Designing a minibinder for an Escherichia coli TolC family protein

The target is a TolC family protein from Escherichia coli.

Target sequence: EFTAQNTRLTLIAEISTAWLTLAADNSNLALAKETMASAENSLKIILRQQQVATAAATDVSEAMSVYQQARASVASYQTQVMQDKNALNLLAGTTLAENLLPGTLESLPEQMISLVPAGVSSDVLLRRPDIQEAEHNLKSANADIGAAR

Starting binder: NSLYRAIKEFLKITKKAAEKYKKALKEAEEEGAPEEAIFYIENVVLFYEALIETAKSMIERMEAAAQ

Folding the sequences together gives this model.
């Protein structure tokens, strides 16, 4: 059944899923870039060996093929990350500031620490003066995001 | 692998943050904070709880695939 609370819970869950999906795909992209860098270095070595006639043509062809596959994988994950960002922005109803987007999954524990203290400590620990000012600002400015000082 | 371990670490940190926010919510309710502050903290709690459930689902899928 549709209720205001049920709709809110559903939206928050969808945003959270999209946010974490983006983080996972950022990790996949980072890995793909690392793989491409390794393949590129291997190709550079084999090309130098070809210049001095110590590498066979099949060695160069194989290294090139591995590099091109890695390039394609990077391009694929870049597209996926862009689609994930678009999905998240659509759910949020706005284009989110870059500092609100996740990095890689590996960086999230550090990123989560930064977001958590700033968001909650500011509102909760200062709540009596801040809350009274925020209430006045909301009534006066009709803004829903304004920060009270 | 490294993605799996990253998600498990994320789950541990996120559970701790969720408990911190739940305590902040109870304290705000007990101190009679304005409804706007309560609503904000509730949304943060809901956001982190959804992250926890999503991370659990990702872990389950990875474990099933790995056998």
């Amino acid at each position: 059944e549709f209720t205001a609370q049920n709709t809110r819970l559903t939206l928050i869950a969808e945003i959270s899923t999209a946010w974490l999906t983006l983080a996972a795909d950022n990790s996949n992209l980072a890995l793909a870039k690392e793989t491409m860098a390794s393949a590129e270095n291997s190709l550079k070595i084999i090309l130098r060996q070809q210049q001095v006639a110590t590498a066979a043509a099949t060695d160069v062809s194989e290294a090139m093929s591995v590099y091109q596959q890695a390039r394609a994988s990077v391009a694929s994950y870049q597209t996926q990350v862009m689609q994930d960002k678009n999905a998240l922005n659509l759910l949020a109803g706005t284009t989110l500031a870059e500092n609100l987007l996740p990095g890689t999954l590996e960086s999230l524990p550090e990123q989560m620490i930064s977001l958590v203290p700033a968001g909650v400590s500011s509102d909760v620990l200062l709540r009596r003066p801040d809350i009274q000012e925020a209430e006045h600002n909301l009534k006066s400015a009709n803004a829903d995001i304004g920060a009270a000082r | 692998n490294s993605l799996y371990r990253a998600i498990k670490e994320f789950l541990k940190i996120t559970k701790k943050a969720a408990e911190k926010y739940k305590k902040a919510l109870k304290e705000a309710e007990e101190e009679g904070a304005p409804e706007e502050a309560i609503f904000y903290i509730e949304n943060v709690v809901l956001f982190y709880e959804a992250l926890i459930e999503t991370a659990k689902s990702m872990i389950e899928r990875m474990e099933a695939a790995a056998q």

All structures and effects on binding here are computer predictions, not measurements.

1. How does the binder fare with glutamine in place of Phe10, threonine in place of Pro34 and serine in place of Tyr40? Result: computed binding goes down, and no reliable pose emerges. Phe10, in the first helix, rests against target Leu20, Leu108 and Met112, a greasy patch that probably suits polar glutamine poorly. The other two residues have little or no contact to lose.

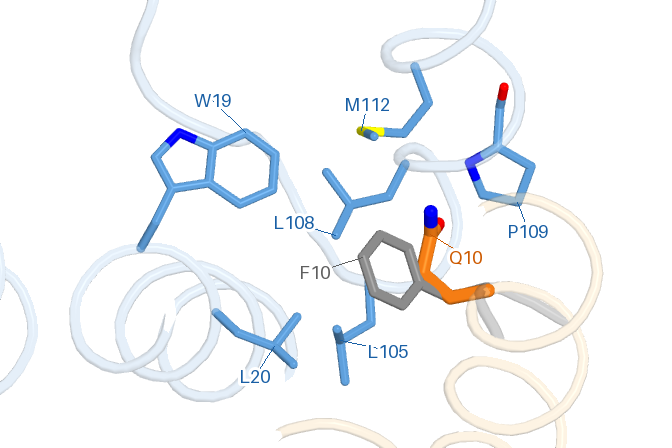
Glutamine in place of Phe10, overlaid on the earlier pose near target Leu20, Leu108 and Met112, with the old side chain gray, the new one orange and target residues blue. These views use one predicted model apiece and draw its polar contacts as dashes; the text counts only contacts that most of the models share.

2. What about leucine in place of the binder's Ile7, tryptophan in place of Phe10 and tyrosine in place of Phe47? Result: the candidate ranks worse and cannot be placed with confidence. In the incumbent, the best design so far, Ile7 meets target Leu105, while Phe47, in the second helix, lies against target Ser16 and Trp19. Larger aromatic side chains may crowd the interface.

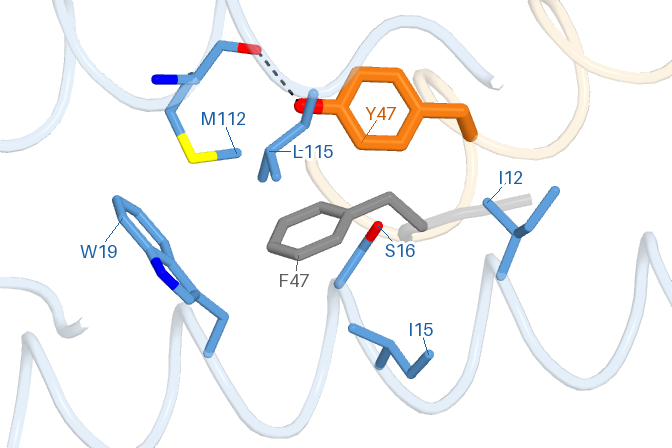
Tyrosine in place of Phe47, near target Ser16 and Trp19.

3. What comes of lysine in place of the binder's Ala17 and aspartate in place of Asn43? Result: predicted binding stays about level, and the incumbent remains. Aspartate turns a hydrogen bond to target Arg8 into a salt bridge, and Lys17 reaches target Ile113. However, the pose shifts and binder Phe39 leaves Arg8, which may offset those gains.

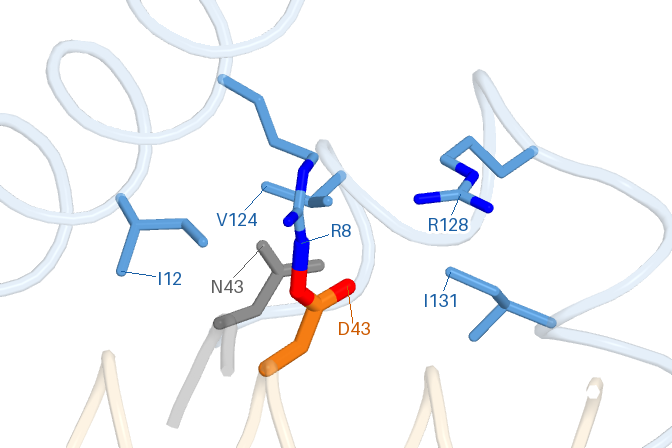
Aspartate in place of Asn43, near target Arg8 and Ile12.

4. How does the binder take lysine in place of Leu3, glutamate in place of Ile13 and alanine in place of Leu51? Result: it underperforms in silico, with no dependable pose. The original side chains touch target Leu105, Pro109 and Ser16, respectively. Putting charges against the nonpolar leucine and proline is a plausible cost.

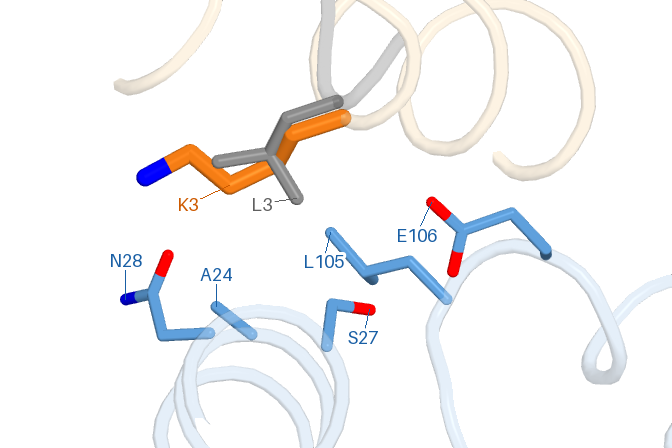
Lysine in place of Leu3, overlaid on the earlier pose near target Ser27 and Leu105.

5. What follows from isoleucine in place of the binder's Ala6 and lysine in place of Pro34? Result: this is a poorer predicted binder whose placement is uncertain. Ala6 sits against target Leu105 and Glu106, where a branched side chain may not fit. Pro34 makes no lasting contact, though replacing it could alter the binder's loop.

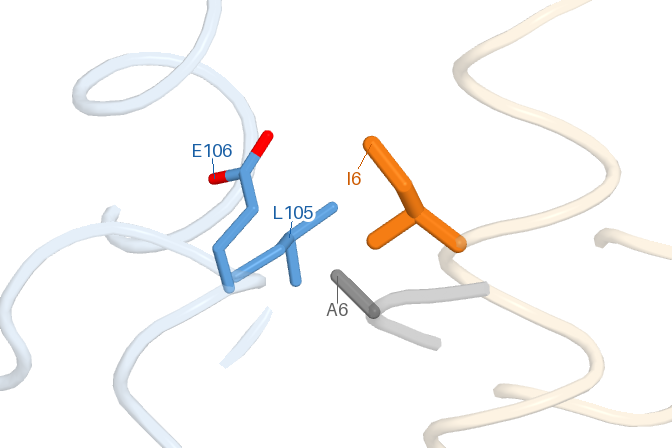
Isoleucine in place of Ala6, near target Leu105 and Glu106.

6. What happens with glutamate in place of the binder's Lys16, tryptophan in place of Tyr21 and arginine in place of Ala37? Result: computed binding goes up, and this candidate becomes the incumbent. Trp21 reaches target Leu115, where tyrosine had no stable contact, and in the shifted pose binder Leu51 meets target Trp19. Position 37 gives up target Ile131, and position 16 stays out of contact. Added hydrophobic packing may explain the gain, but no swap is isolated.

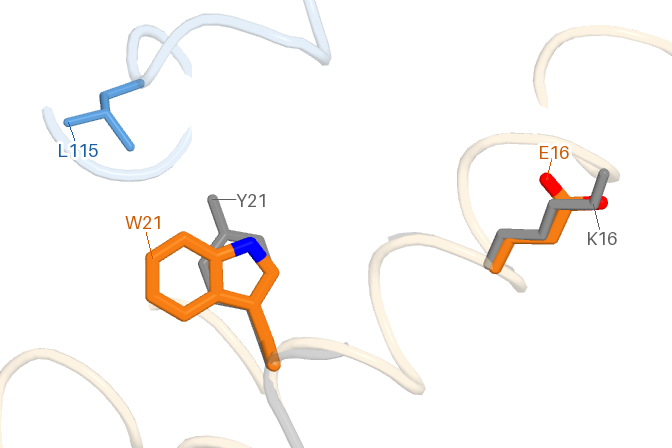
Tryptophan in place of Tyr21 and glutamate in place of Lys16, with the old binder overlaid on the new pose and target Leu115 drawn.

7. How do methionine in place of the binder's Ile13 and isoleucine in place of Phe47 fare? Result: the candidate ranks far worse and lacks a trustworthy pose. Ile13 leans on target Pro109, and Phe47 now nestles among target Ile12, Ile15, Ser16, Trp19, Pro117 and Ser121. Isoleucine is hydrophobic too, but probably cannot fill that space as a flat ring does.

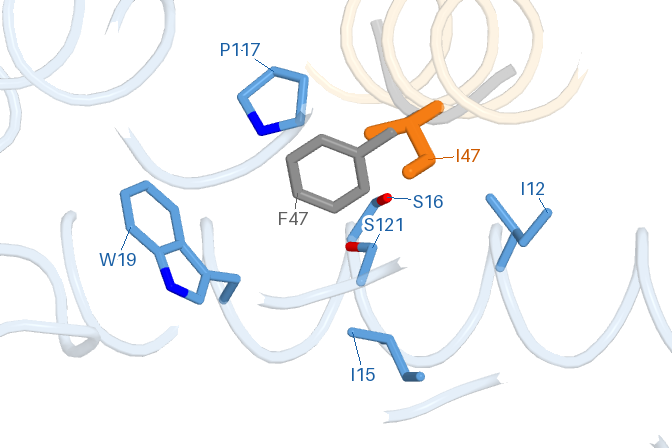
Isoleucine in place of Phe47, near target Ile15, Trp19 and Pro117.

8. What about methionine in place of the binder's Ala6, lysine in place of Val44 and leucine in place of Ala50? Result: computed binding goes down sharply, leaving the pose unresolved. Ala6 adjoins target Leu105 and Glu106, Val44 meets target Ala118, and Ala50 grazes target Ile12, Ala13 and Ser16. Each swap adds bulk and could hold the helices off the target.

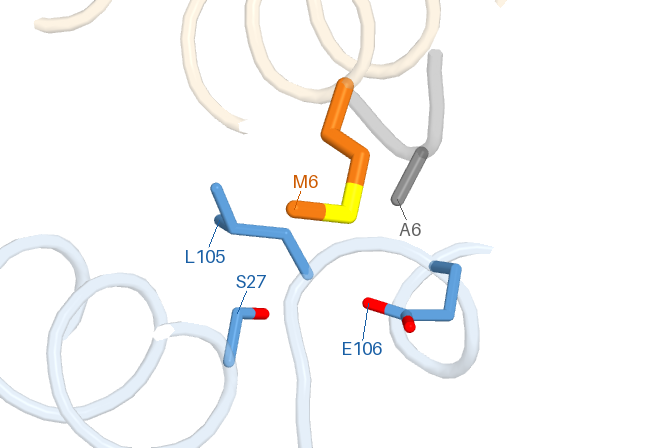
Methionine in place of Ala6, near target Leu105 and Glu106.

9. How does the binder respond to threonine in place of Phe47 and isoleucine in place of Met58? Result: it underperforms badly in silico, and no convincing pose is found. Small, polar threonine would probably leave the space beside target Ile15 and Trp19 underfilled. Isoleucine may also lack methionine's reach to target Leu20.

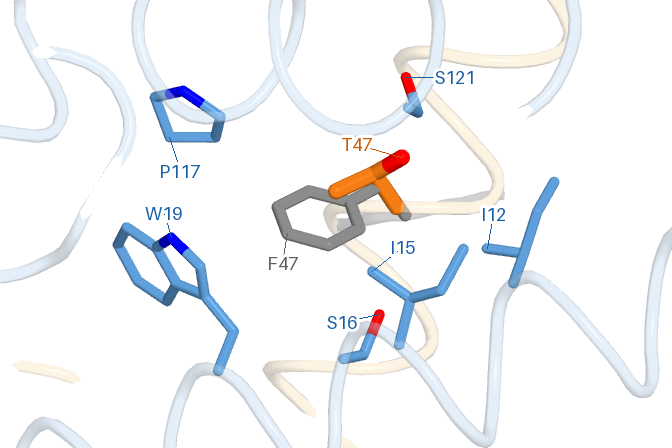
Threonine in place of Phe47, overlaid on the earlier pose near target Ile15 and Trp19.

10. What comes of methionine in place of the binder's Leu3 and lysine in place of Ala17? Result: the pair is predicted to improve binding and is carried forward. Flexible Met3 keeps target Leu105 and adds Ser27, while Lys17 and binder Thr14 both meet target Met112. These gains along the first helix seem to outweigh binder Phe47 and Leu51 losing target Trp19.

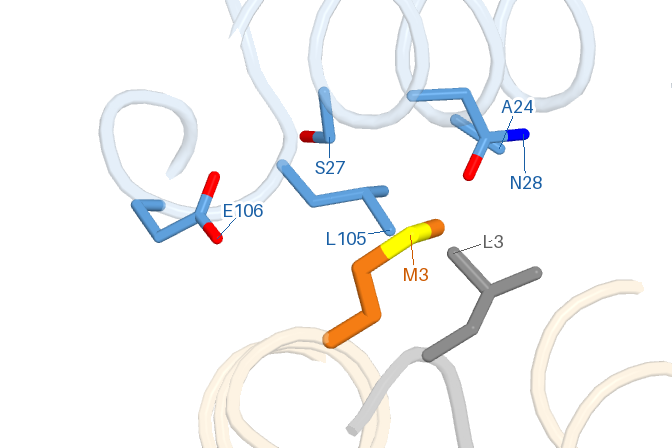
Methionine in place of Leu3, near target Ser27 and Leu105.

11. What follows from valine in place of the binder's Ile7, alanine in place of Thr14 and leucine in place of Phe39? Result: the candidate ranks worse. Val7 sits more firmly on target Leu105, but Ala14 only brushes target Met112 and Leu39 only brushes target Arg8. Binder Phe47 also loses target Pro117. The smaller side chains appear to loosen the fit overall.

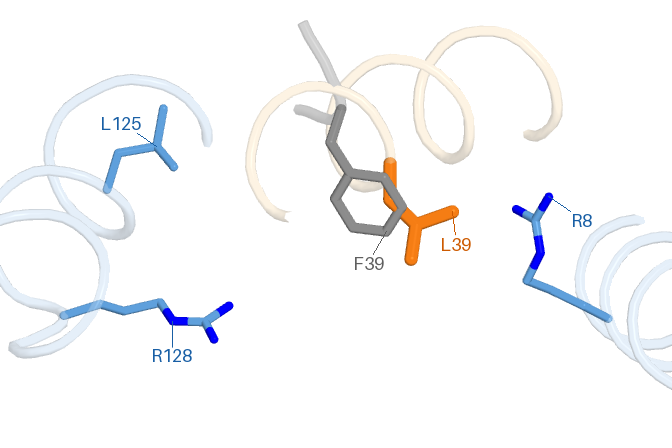
Leucine in place of Phe39, near target Arg8 and Leu125.

12. What happens with threonine in place of the binder's Ile13 and tyrosine in place of Glu42? Result: this is a much poorer predicted binder, without a settled pose. Glu42 forms a salt bridge with target Arg8 that neutral tyrosine cannot make, and threonine offers target Pro109 less nonpolar surface. Either loss could be responsible.

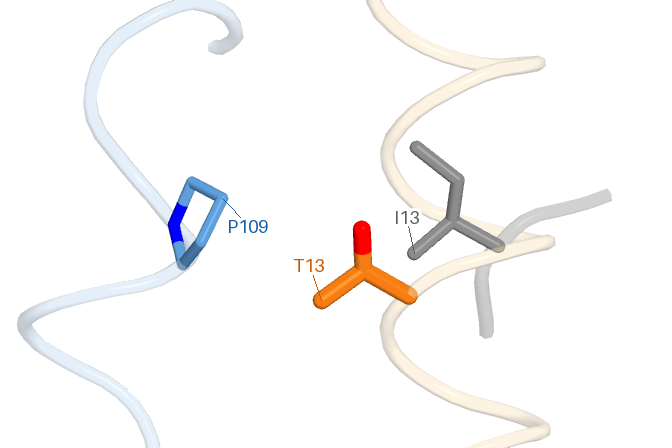
Threonine in place of Ile13, near target Pro109.

13. How do arginine in place of the binder's Lys23, glutamate in place of Tyr40 and alanine in place of Leu51 fare? Result: they are predicted to impair binding. Arg23 stays out of contact, and position 40 merely skims the target, as before. At position 51, packing on target Ser16 gives way to a backbone hydrogen bond. Binder Asn43 gains target Ile12, but Thr14 and Lys17 lose target Met112. Reduced packing is the likely cost.

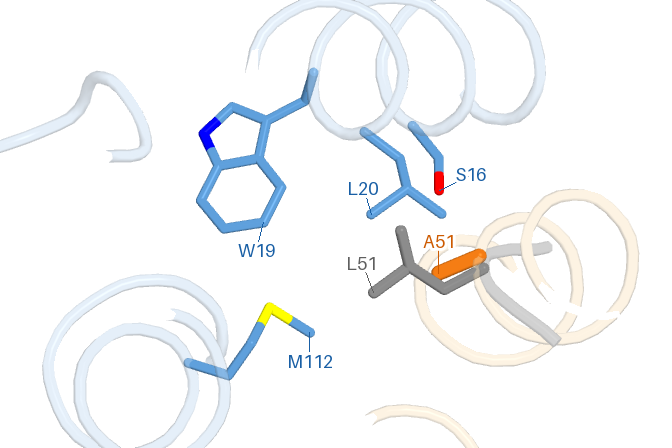
Alanine in place of Leu51, near target Ser16 and Trp19.

14. How does the binder take asparagine in place of Met3, glutamine in place of Phe39 and arginine in place of Tyr48? Result: it ranks far worse, with no credible pose. The incumbent's Met3 covers target Ser27 and Leu105, Phe39 meets target Arg8, and Tyr48 lies on target Met112. Polar or charged replacements probably substitute poorly for this packing.

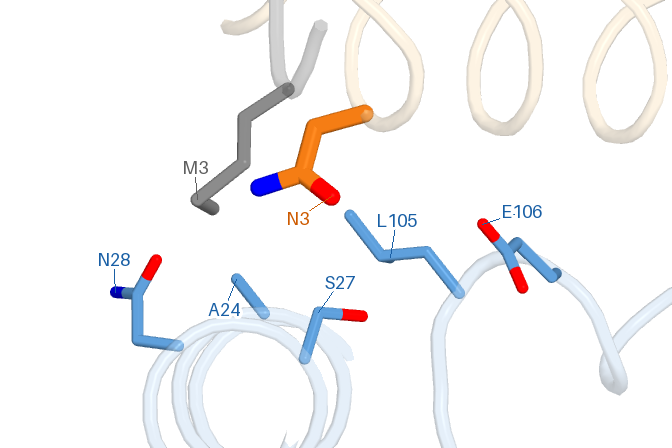
Asparagine in place of Met3, near target Ser27 and Leu105.

15. What about lysine in place of the binder's Glu36 and lysine in place of Glu42? Result: computed binding goes down steeply, and the pose becomes unreliable. Glu36 has no regular partner, whereas Glu42 pairs with target Arg8. Turning that attraction into repulsion is the likelier cause, though the swaps are not separated.

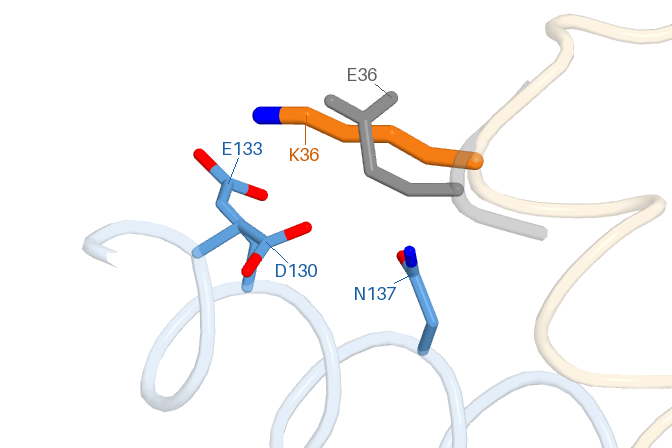
Lysine in place of Glu36, overlaid on the earlier pose near target Asp130 and Glu133.

16. What comes of tyrosine in place of the binder's Phe47 and alanine in place of Leu51? Result: the candidate underperforms heavily in silico and has no firm placement. Phe47 touches target Ile12, Ser16 and Pro117, and Leu51 touches Ser16. Ala51 keeps a pose in candidate 13, so suspicion falls on tyrosine's hydroxyl, which may be hard to bury here.

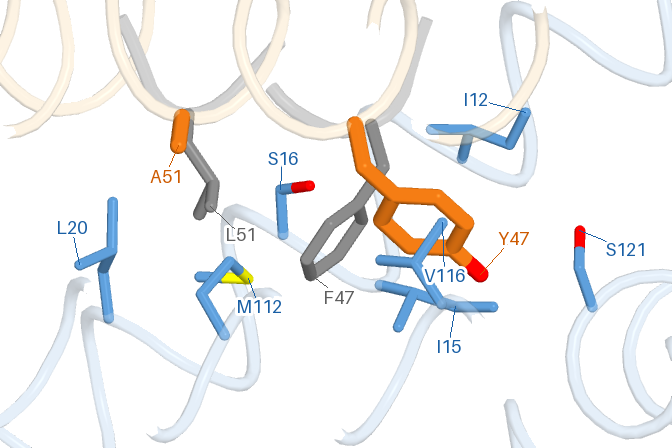
Tyrosine in place of Phe47 and alanine in place of Leu51, near target Ile12, Ser16 and Leu20.

17. What follows from tyrosine in place of the binder's Phe39 and glycine in place of Ala50? Result: this is a far better predicted binder and takes over as the incumbent. Tyr39 keeps a ring against target Arg8, while Gly50 only grazes target Ser16. Binder Phe47 regains target Ile15 and Trp19, and Leu51 regains Trp19. Removing alanine's methyl group may let the helix settle closer, although either swap could drive the gain.

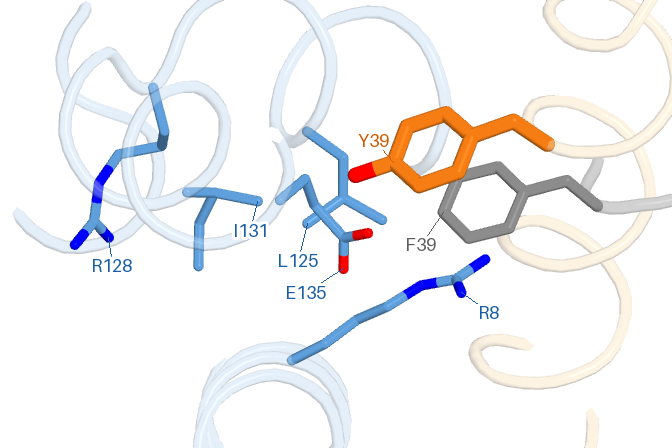
Tyrosine in place of Phe39, near target Arg8, Leu125 and Arg128.

18. What happens with arginine in place of the binder's Ile7, histidine in place of Tyr39 and leucine in place of Phe47? Result: the set is predicted to impair binding severely, and the pose is in doubt. Arginine brings charge where Ile7 now meets target Leu20, and histidine offers target Arg8 a smaller ring. Leucine probably cannot match phenylalanine's fit against target Ile15, Ser16, Trp19 and Pro117.

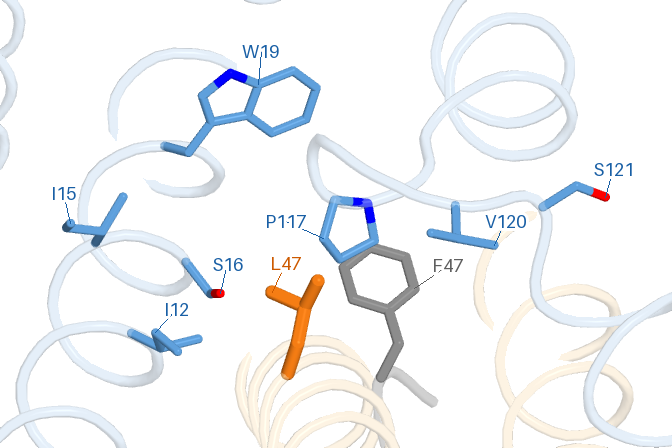
Leucine in place of Phe47, near target Ile15, Trp19 and Pro117.

19. How do alanine in place of the binder's Ile7 and serine in place of Pro34 fare? Result: the candidate ranks about the same, so the incumbent stays. Position 7 loses target Leu20, binder Met3 picks up target Ala24, and position 34 remains out of contact. Neither original side chain appears essential in this design.

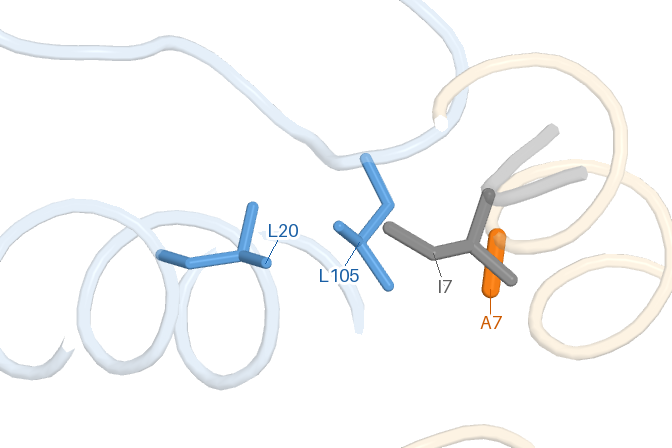
Alanine in place of Ile7, near target Leu20 and Leu105.

The best design overall is candidate 17, which ranks far better than the start and has a confidently modelled interface. It carries the swaps to Met3, Glu16, Lys17, Trp21, Arg37, Tyr39 and Gly50, though the earlier contacts of Lys17 and Trp21 are not evident in its final pose.

Final binder: NSMYRAIKEFLKITKEKAEKWKKALKEAEEEGAPEERIYYIENVVLFYEGLIETAKSMIERMEAAAQ

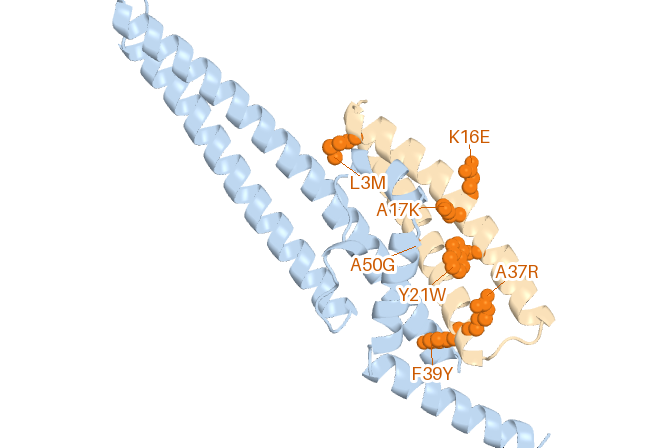
The final complex, with the target pale blue, the binder pale orange and side chains that differ from the start as orange spheres.

What does this target want from a binder? The predictions favor hydrophobic packing from both helices, with the caveat that every candidate combines swaps. On the binder's first helix, they favor methionine at position 3 against target Ser27 and Leu105, a small residue at 6, phenylalanine at 10 against target Leu20, Leu108 and Met112, and isoleucine at 13 against target Pro109.

On the second helix, they favor phenylalanine at 47 against target Ile15, Ser16, Trp19 and Pro117, supported by Leu51 and a tiny residue at 50. Binder Leu46, Tyr48 and Met58 extend the packing, and Thr54 hydrogen-bonds to target Thr17. Target Arg8 is best met by an aromatic ring at 39, glutamate at 42 and a polar partner at 43.

The predictions argue against replacing the binder's Phe47, even with similar residues, adding bulk at 6 or 50, removing the negative charge at 42, and putting polar or charged side chains at 3, 10 or 13.